# Side-chain edits in a minibinder against the endonuclease VapC

The only tryptophan of bacterial VapC, a tRNA(fMet)-specific endonuclease, lies in a largely helical patch where leucines sit among polar and charged residues. This patch was the site considered for a 74-residue minibinder. All structures and effects on binding came from prediction, and should be read as plausible estimates rather than measurements.

Target sequence: MVIGLDTGFFIALMHKEKEALRLWNDLSLSDIPPVVSMLTIGELLYISFRLNKSDLGKQLAENIFIAANVVPVEREIVEKAAGLKASSGIPYVDSLILATFLISGCKEIHTTDKNHFSRVNTKGVKLFFHYLKKV

Starting binder: MEIPIVPKRAIGMVLIYKISPEALKEFLKEMSKDEREYIKNALKYLIEKNDDRISKKTARELLELVEEVDKEED

A model of the two together, with the target as the first chain:
């Protein structure tokens, strides 16, 4: 089963959210790597740089590159994302990440953002919402 | 990049260790003895090969933690 992990999932992981930590541990036991958009790598690095935690952000990115299937943005993804944004109105970055998951064949998507992905009809794809503590 | 399947498990655990060693210890306790044995072998492999994706210090720390759990679960 192919699982998609968005930027919010990794933020929850870094905040020690129990279900995110358990999922990441379980994926380390799986032969099927999770799918992560290259855009998520950029977002996590940006956040870490803004917080003056660049060493931590670089370490996180390195581990994701090793443990996950990091998918770059290509023409097919851009075209799919444009359609998703046009039909649902979610932010374009979210549309690109969701398009990456759909094109990669993800059956489950793990996110913290209940407002955006839930507005898209993703038949055959389950959305899992992780809680992000207010810290 | 070619990563043997066994070392992938050990490398994936590095992130959890750096976030919360306590959470990793709990997950290790939930694993079977066979699963912990696979992890120990992967860590020893990474140390032996000088794999630069994990430092030898971190690999030894993780190996110590797995061995500690094995003793407690016996």
């Amino acid at each position: 089963m192919v699982i998609g992990l968005d930027t919010g999932f990794f933020i929850a992981l870094m905040h020690k959210e129990k279900e995110a930590l358990r999922l990441w541990n379980d994926l380390s036991l799986s032969d099927i790597p999770p799918v992560v958009s290259m855009l998520t790598i950029g977002e996590l690095l940006y956040i870490s740089f803004r917080l003056n935690k660049s060493d931590l952000g670089k370490q996180l990115a390195e581990n994701i590159f090793i443990a996950a299937n990091v998918v770059p943005v290509e023409r097919e993804i851009v075209e799919k994302a444009a359609g998703l944004k046009a039909s649902s109105g979610i932010p374009y970055v979210d549309s690109l990440i969701l398009a990456t998951f759909l094109i990669s064949g993800c059956k489950e998507i793990h996110t913290t953002d209940k407002n955006h992905f839930s507005r898209v009809n993703t038949k055959g794809v389950k959305l899992f919402f992780h809680y992000l503590k207010k810290v | 990049m070619e990563i043997p399947i066994v070392p992938k498990r050990a490398i994936g655990m590095v992130l959890i260790y750096k976030i919360s060693p306590e959470a990793l210890k709990e997950f290790l306790k939930e694993m079977s003895k066979d699963e912990r044995e696979y992890i120990k072998n992967a860590l020893k492999y990474l140390i032996e090969k000088n794999d630069d994706r994990i430092s030898k210090k971190t690999a030894r720390e993780l190996l110590e933690l797995v061995e500690e759990v094995d003793k407690e679960e016996d």

The starting binder had no reliably predicted placement on the target. Each variant was made from, and compared with, the best design so far, called the template.

## 1. F27W

F27W, in the binder's second helix, was predicted to weaken binding. Tryptophan kept the position aromatic while enlarging it, but neither design docked convincingly, so no particular contact could be blamed.

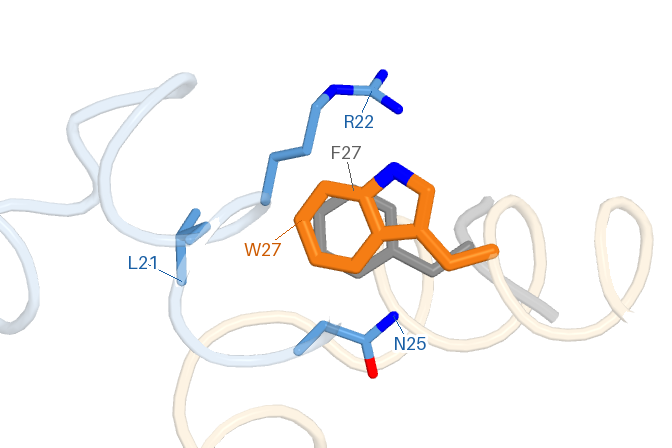
F27W beside target Leu21, Arg22 and Asn25, with the old side chain gray, the new one orange and target residues blue. Only one of the repeated predictions is pictured each time, with dashes for its possible hydrogen bonds; the text counts only contacts that most of the models share.

## 2. I3E/A23W

Computed binding went down with I3E/A23W. The pair put a negative charge in the binder's N-terminal loop and a bulky ring in its second helix. The placement remained uncertain, and the two effects could not be separated.

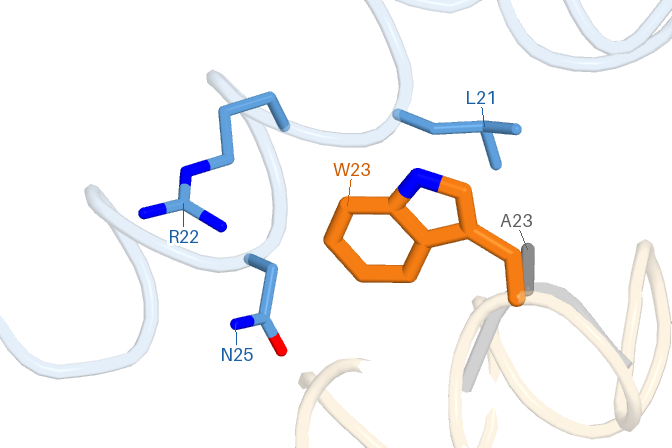
A23W with target Leu21, Arg22 and Asn25.

## 3. E30R

E30R left predicted binding about the same. It reversed a charge in the binder's second helix, but the arginine found no lasting partner on the target. Glu30 was retained.

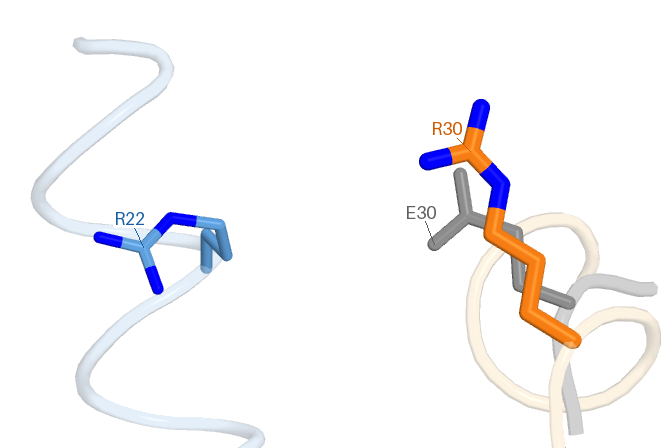
E30R and target Arg22.

## 4. L15N

L15N, in the binder's first helix, was predicted to weaken binding. Asparagine is more polar than leucine and less suited to a helix. Either property might have mattered, although neither design had a dependable placement from which to judge.

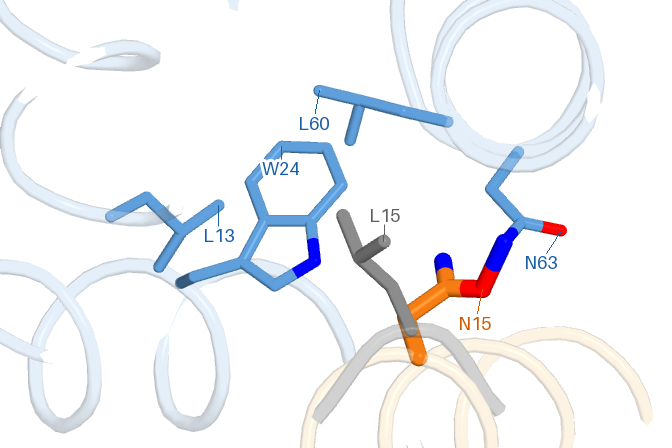
L15N among target Leu13, Trp24, Leu60 and Asn63.

## 5. I5R/I11T

With I5R/I11T, computed binding went up, and the variant became the template. The binder now took a defined position. Its Arg5, in the N-terminal loop, formed a salt bridge with target Asp31, while Thr11, in the first helix, rested against target Asn63 and Ile66.

Threonine, with both a methyl and a hydroxyl group, plausibly suited this mixed polar and nonpolar surface. Neither edit was tested alone, so the gain belonged to the pair.

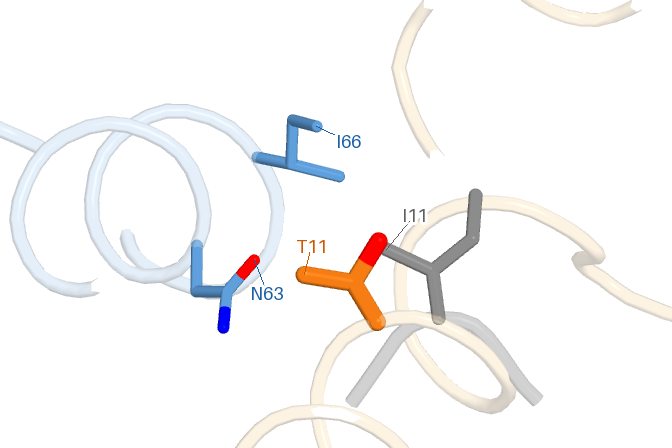
I11T next to target Asn63 and Ile66.

## 6. R5M/L15A

R5M/L15A lowered computed binding, and the defined placement was lost. Methionine could not replace the salt bridge from binder Arg5 to target Asp31. Alanine also removed most of binder Leu15, which had nestled against target Trp24, Leu60 and Asn63. Together with L15N, this suggested a need for a sizeable hydrophobic side chain at position 15, although the lost charge may have contributed.

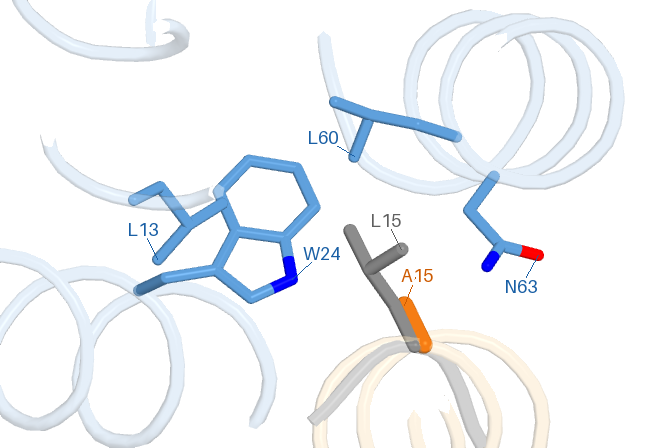
L15A with target Leu13, Trp24, Leu60 and Asn63.

## 7. F27V

F27V was predicted to weaken binding greatly. In the template, the binder's Phe27 ring lay against target Leu21, Arg22 and Asn25; with valine, the binder no longer docked reliably. Valine was probably too short to cover that surface and is also less favorable in a helix. Since tryptophan had fared poorly in the starting design, bulk alone seemed insufficient.

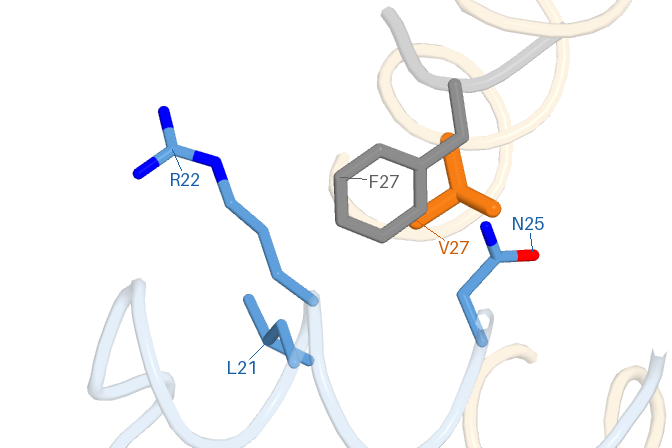
F27V facing target Leu21, Arg22 and Asn25.

## 8. K8I

Computed binding fell with K8I. Lys8, in the binder's first helix, had grazed target Ser28, Ser30, Asp31, Pro33, Ile66 and Ala67, whereas isoleucine only brushed Ile66. Neighboring binder Arg9 gained a hydrogen bond to the backbone of target Ser30 but lost its packing against Leu29. A short, branched hydrocarbon was probably a poor match for the largely polar target loop nearby.

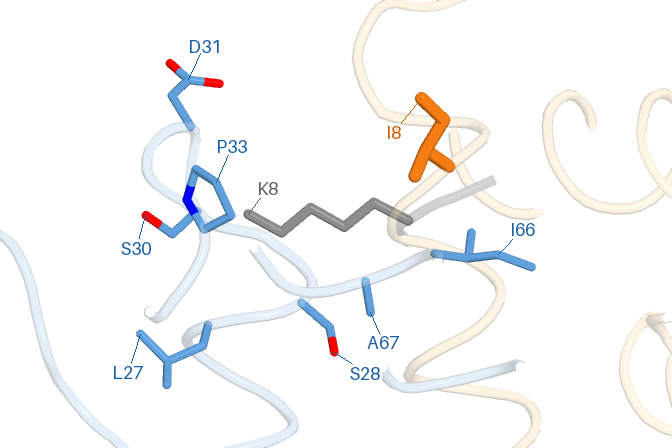
K8I amid target Leu27, Ser28, Ser30, Asp31, Pro33, Ile66 and Ala67.

## 9. K8R/E30A

K8R/E30A made no clear difference to predicted binding and was not carried forward. Binder Arg8 hydrogen-bonded to the backbone of target Ser30 and lay against Pro33 and Ala67, while binder Lys18 traded packing for a hydrogen bond with target Gln59. Alanine, however, removed the salt bridge between binder Glu30 and target Arg22. A gain and a loss may have cancelled.

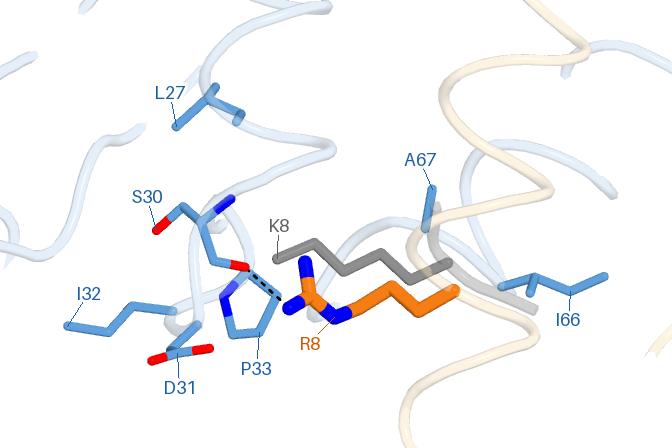
K8R with target Leu27, Ser30, Asp31, Ile32, Pro33, Ile66 and Ala67.

## 10. K8R

K8R alone was predicted to strengthen binding and entered the template. In place of lysine's glancing contacts, binder Arg8 hydrogen-bonded to the backbone of target Leu27 and Ser30 and packed against Pro33 and Ala67. Its broad guanidinium group can donate to several carbonyls at once, which likely suited this junction of helix and loop. Elsewhere, binder Met31 met target Leu29, and binder Lys18 eased away from target Gln59.

Comparison with K8R/E30A implied that Glu30 was worth keeping. The earlier indifference to E30R had arisen in a design with no settled placement, and thus no established salt bridge to lose.

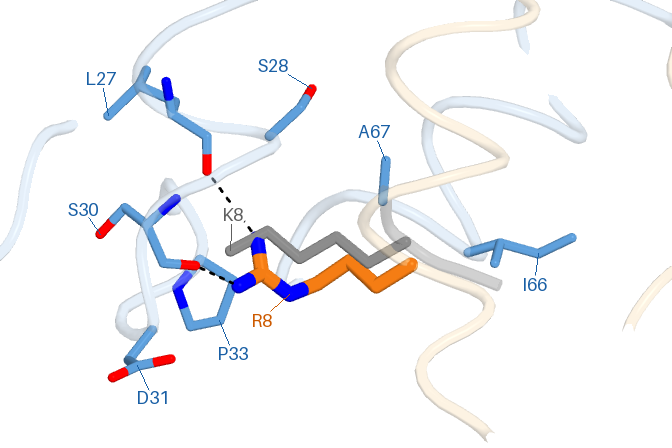
K8R near target Leu27, Ser28, Ser30, Asp31, Pro33, Ile66 and Ala67.

## 11. I16L

I16L raised computed binding and was adopted. Ile16, in the binder's first helix, had contacted target Trp24 and Asn25; leucine kept both and also reached Leu21. Further contacts appeared between binder Ile3 and target Ile66, binder Met13 and target Ser28, and binder Ser20 and target Leu21. Leucine is the same size as isoleucine but branches farther from the backbone, which may have let the helix seat more closely.

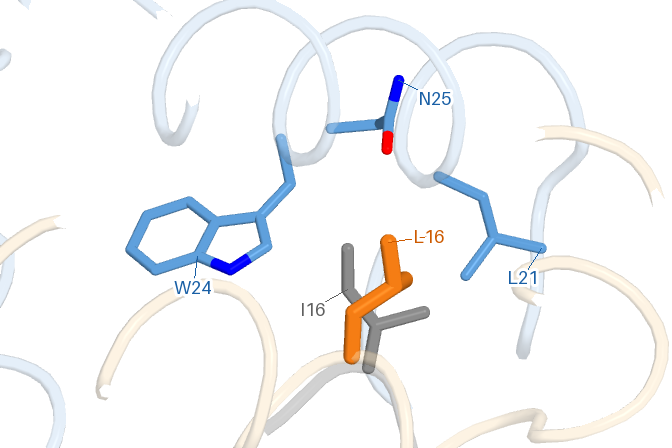
I16L against target Leu21, Trp24 and Asn25.

## 12. G12Y/V14N

Computed binding dropped sharply with G12Y/V14N, both in the binder's first helix. Tyr12 kept the backbone hydrogen bond that glycine had made to target Trp24, added packing against Trp24, Leu27, Ser28 and Ala67, and hydrogen-bonded to the Ala67 backbone. Binder Asn14, like valine before it, scarcely reached target Asn63.

Meanwhile, binder Arg8 exchanged its backbone partner Leu27 on the target for Ala67, and binder Ile3 and Met13 lost their contacts with target Ile66 and Ser28. The ring may have wedged into a place where glycine allowed close approach, but asparagine could also have destabilized the helix. The added contacts did not account for the result.

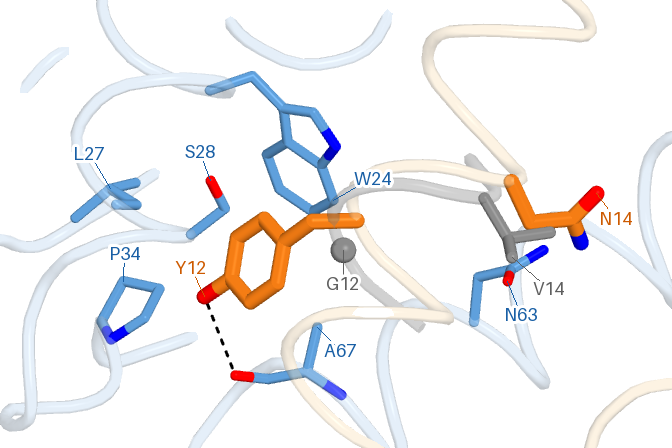
G12Y/V14N with target Trp24, Leu27, Ser28, Pro34, Asn63 and Ala67.

## 13. M13L/M31Y

M13L/M31Y was predicted to strengthen binding and became the template. In the binder's first helix, Met13 had touched target Asn25, Ser28 and Leu29, while leucine kept only Ser28. In the loop after the second helix, Tyr31 preserved methionine's contact with target Leu29 and added both packing and a hydrogen bond with Asn25. Binder Ile3 and Ile39 lost contact with target Ile66 and Leu29, respectively.

Tyrosine's ring and hydroxyl plausibly suited adjacent nonpolar and polar residues, and the shorter leucine may have left room for it. Their separate contributions were unknown.

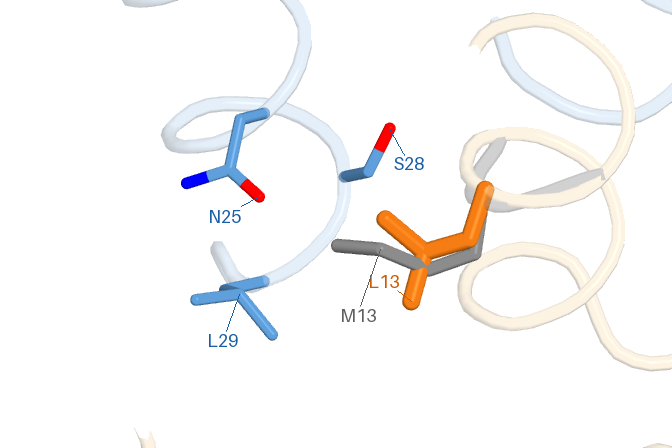
M13L beside target Asn25, Ser28 and Leu29.

## 14. D52N

Predicted binding was essentially unchanged by D52N, which was not retained. Neither side chain at this binder loop position engaged the target consistently, so removing the charge probably had little bearing on the interface.

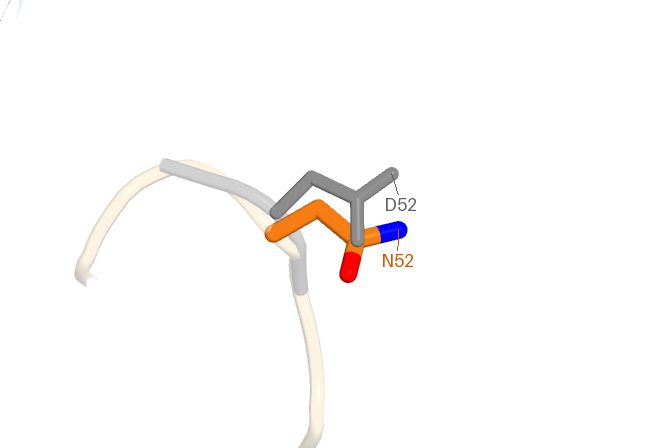
D52N, with no target residue close enough to be drawn.

## 15. P7M

With P7M, computed binding held about level, and the template was kept. Methionine, just before the binder's first helix, packed against target Ile66, which proline had only skimmed. Binder Ile3 and Ile39 regained their contacts, and the salt bridge from binder Arg5 to target Asp31, absent from the template by then, returned.

Binder Tyr31, however, lost its packing against target Asn25. That loss, or the flexibility introduced by removing proline, may have offset the additions.

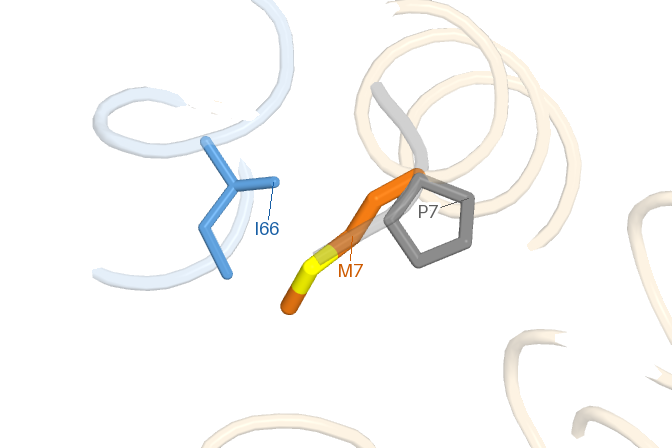
P7M and target Ile66.

## 16. L13N

L13N was predicted to weaken binding. Binder Leu13 had rested on target Ser28, whereas asparagine made only faint contact with Asn25 and Ser28, and binder Arg9 also lost its packing against Ser28. Despite these polar neighbors, the position seemed to prefer a nonpolar, helix-favoring residue such as leucine or the earlier methionine.

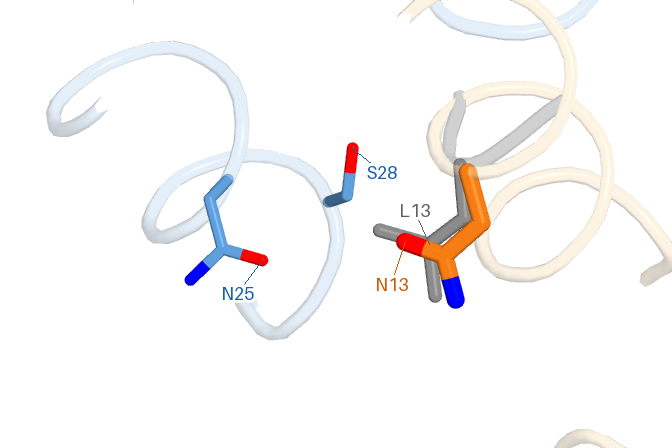
L13N with target Asn25 and Ser28.

## 17. K18A/A23F

Computed binding went down with K18A/A23F. Alanine at position 18 of the binder's first helix gave up a marginal contact with target Gln59. In the second helix, Phe23 packed against the target's Lys18 and Leu21, where alanine had merely grazed Leu21.

The contacts did not readily explain the decline. Both variants with a large ring at position 23 fared worse, but each carried another edit that could have been responsible.

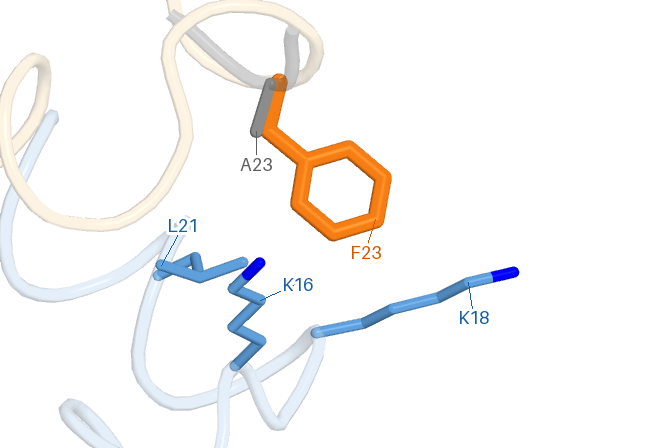
A23F near target Lys16, Lys18 and Leu21.

## 18. R8L/R9G

R8L/R9G was predicted to weaken binding severely, and no reliable placement remained. The edits removed binder Arg8, with its hydrogen bonds to the backbone of target Leu27 and Ser30, and binder Arg9, which had lain along target Ser28 and Leu29 and hydrogen-bonded to the Leu29 backbone. Neither replacement has a side chain able to donate such bonds, and glycine may also have loosened the first helix.

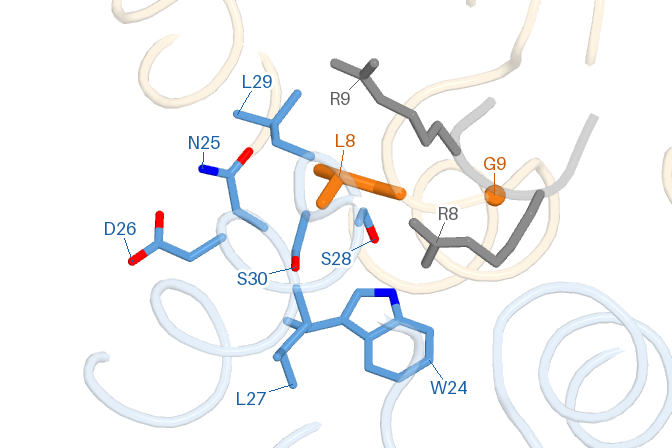
R8L/R9G, laid onto the earlier design's pose, with target Trp24, Asn25, Asp26, Leu27, Ser28, Leu29 and Ser30.

## The best design and what the target favors

The best design was variant 13, carrying I5R/K8R/I11T/M13L/I16L/M31Y. It was predicted to bind far more strongly than the starting binder, through a confidently modelled interface.

Final binder: MEIPRVPRRATGLVLLYKISPEALKEFLKEYSKDEREYIKNALKYLIEKNDDRISKKTARELLELVEEVDKEED

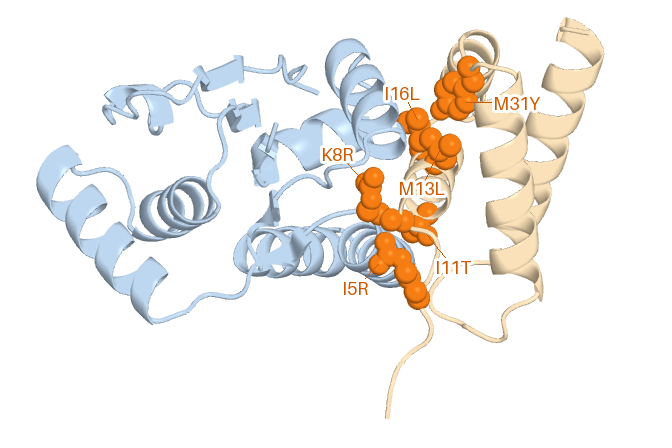
The final complex, with the target pale blue, the binder pale orange and side chains that differ from the start shown as orange spheres.

The predictions favored a binder whose first helix lay closely across target Trp24, flanked by leucines at binder positions 15 and 16. Gly12 hydrogen-bonded to Trp24 through its backbone, Leu13 covered target Ser28, and Ile19 reached target Leu13 and Met14. Binder Val6, Thr11, Arg53 and Ile54 gathered around target Ile66.

The target backbone from Leu27 to Ser30 called for long hydrogen-bond donors, supplied by binder Arg8 and Arg9, with arginine preferred over lysine or isoleucine at position 8. Along target Leu21, Arg22, Asn25 and Leu29, the predictions favored phenylalanine at binder position 27, glutamate at 30 opposite Arg22, and tyrosine at 31 in combination with Leu13. Arg5 arrived in a favorable pair, but its salt bridge did not persist in the final model.

The models argued against asparagine at binder positions 13 and 15, valine or tryptophan at 27, and removing the paired arginines. Less certainly, since the edits came in pairs, they disfavored alanine at 15 and large rings at 12 and 23. Extra contacts alone did not ensure stronger predicted binding; close nonpolar packing around Trp24, bordered by well-matched polar partners, appeared to matter more.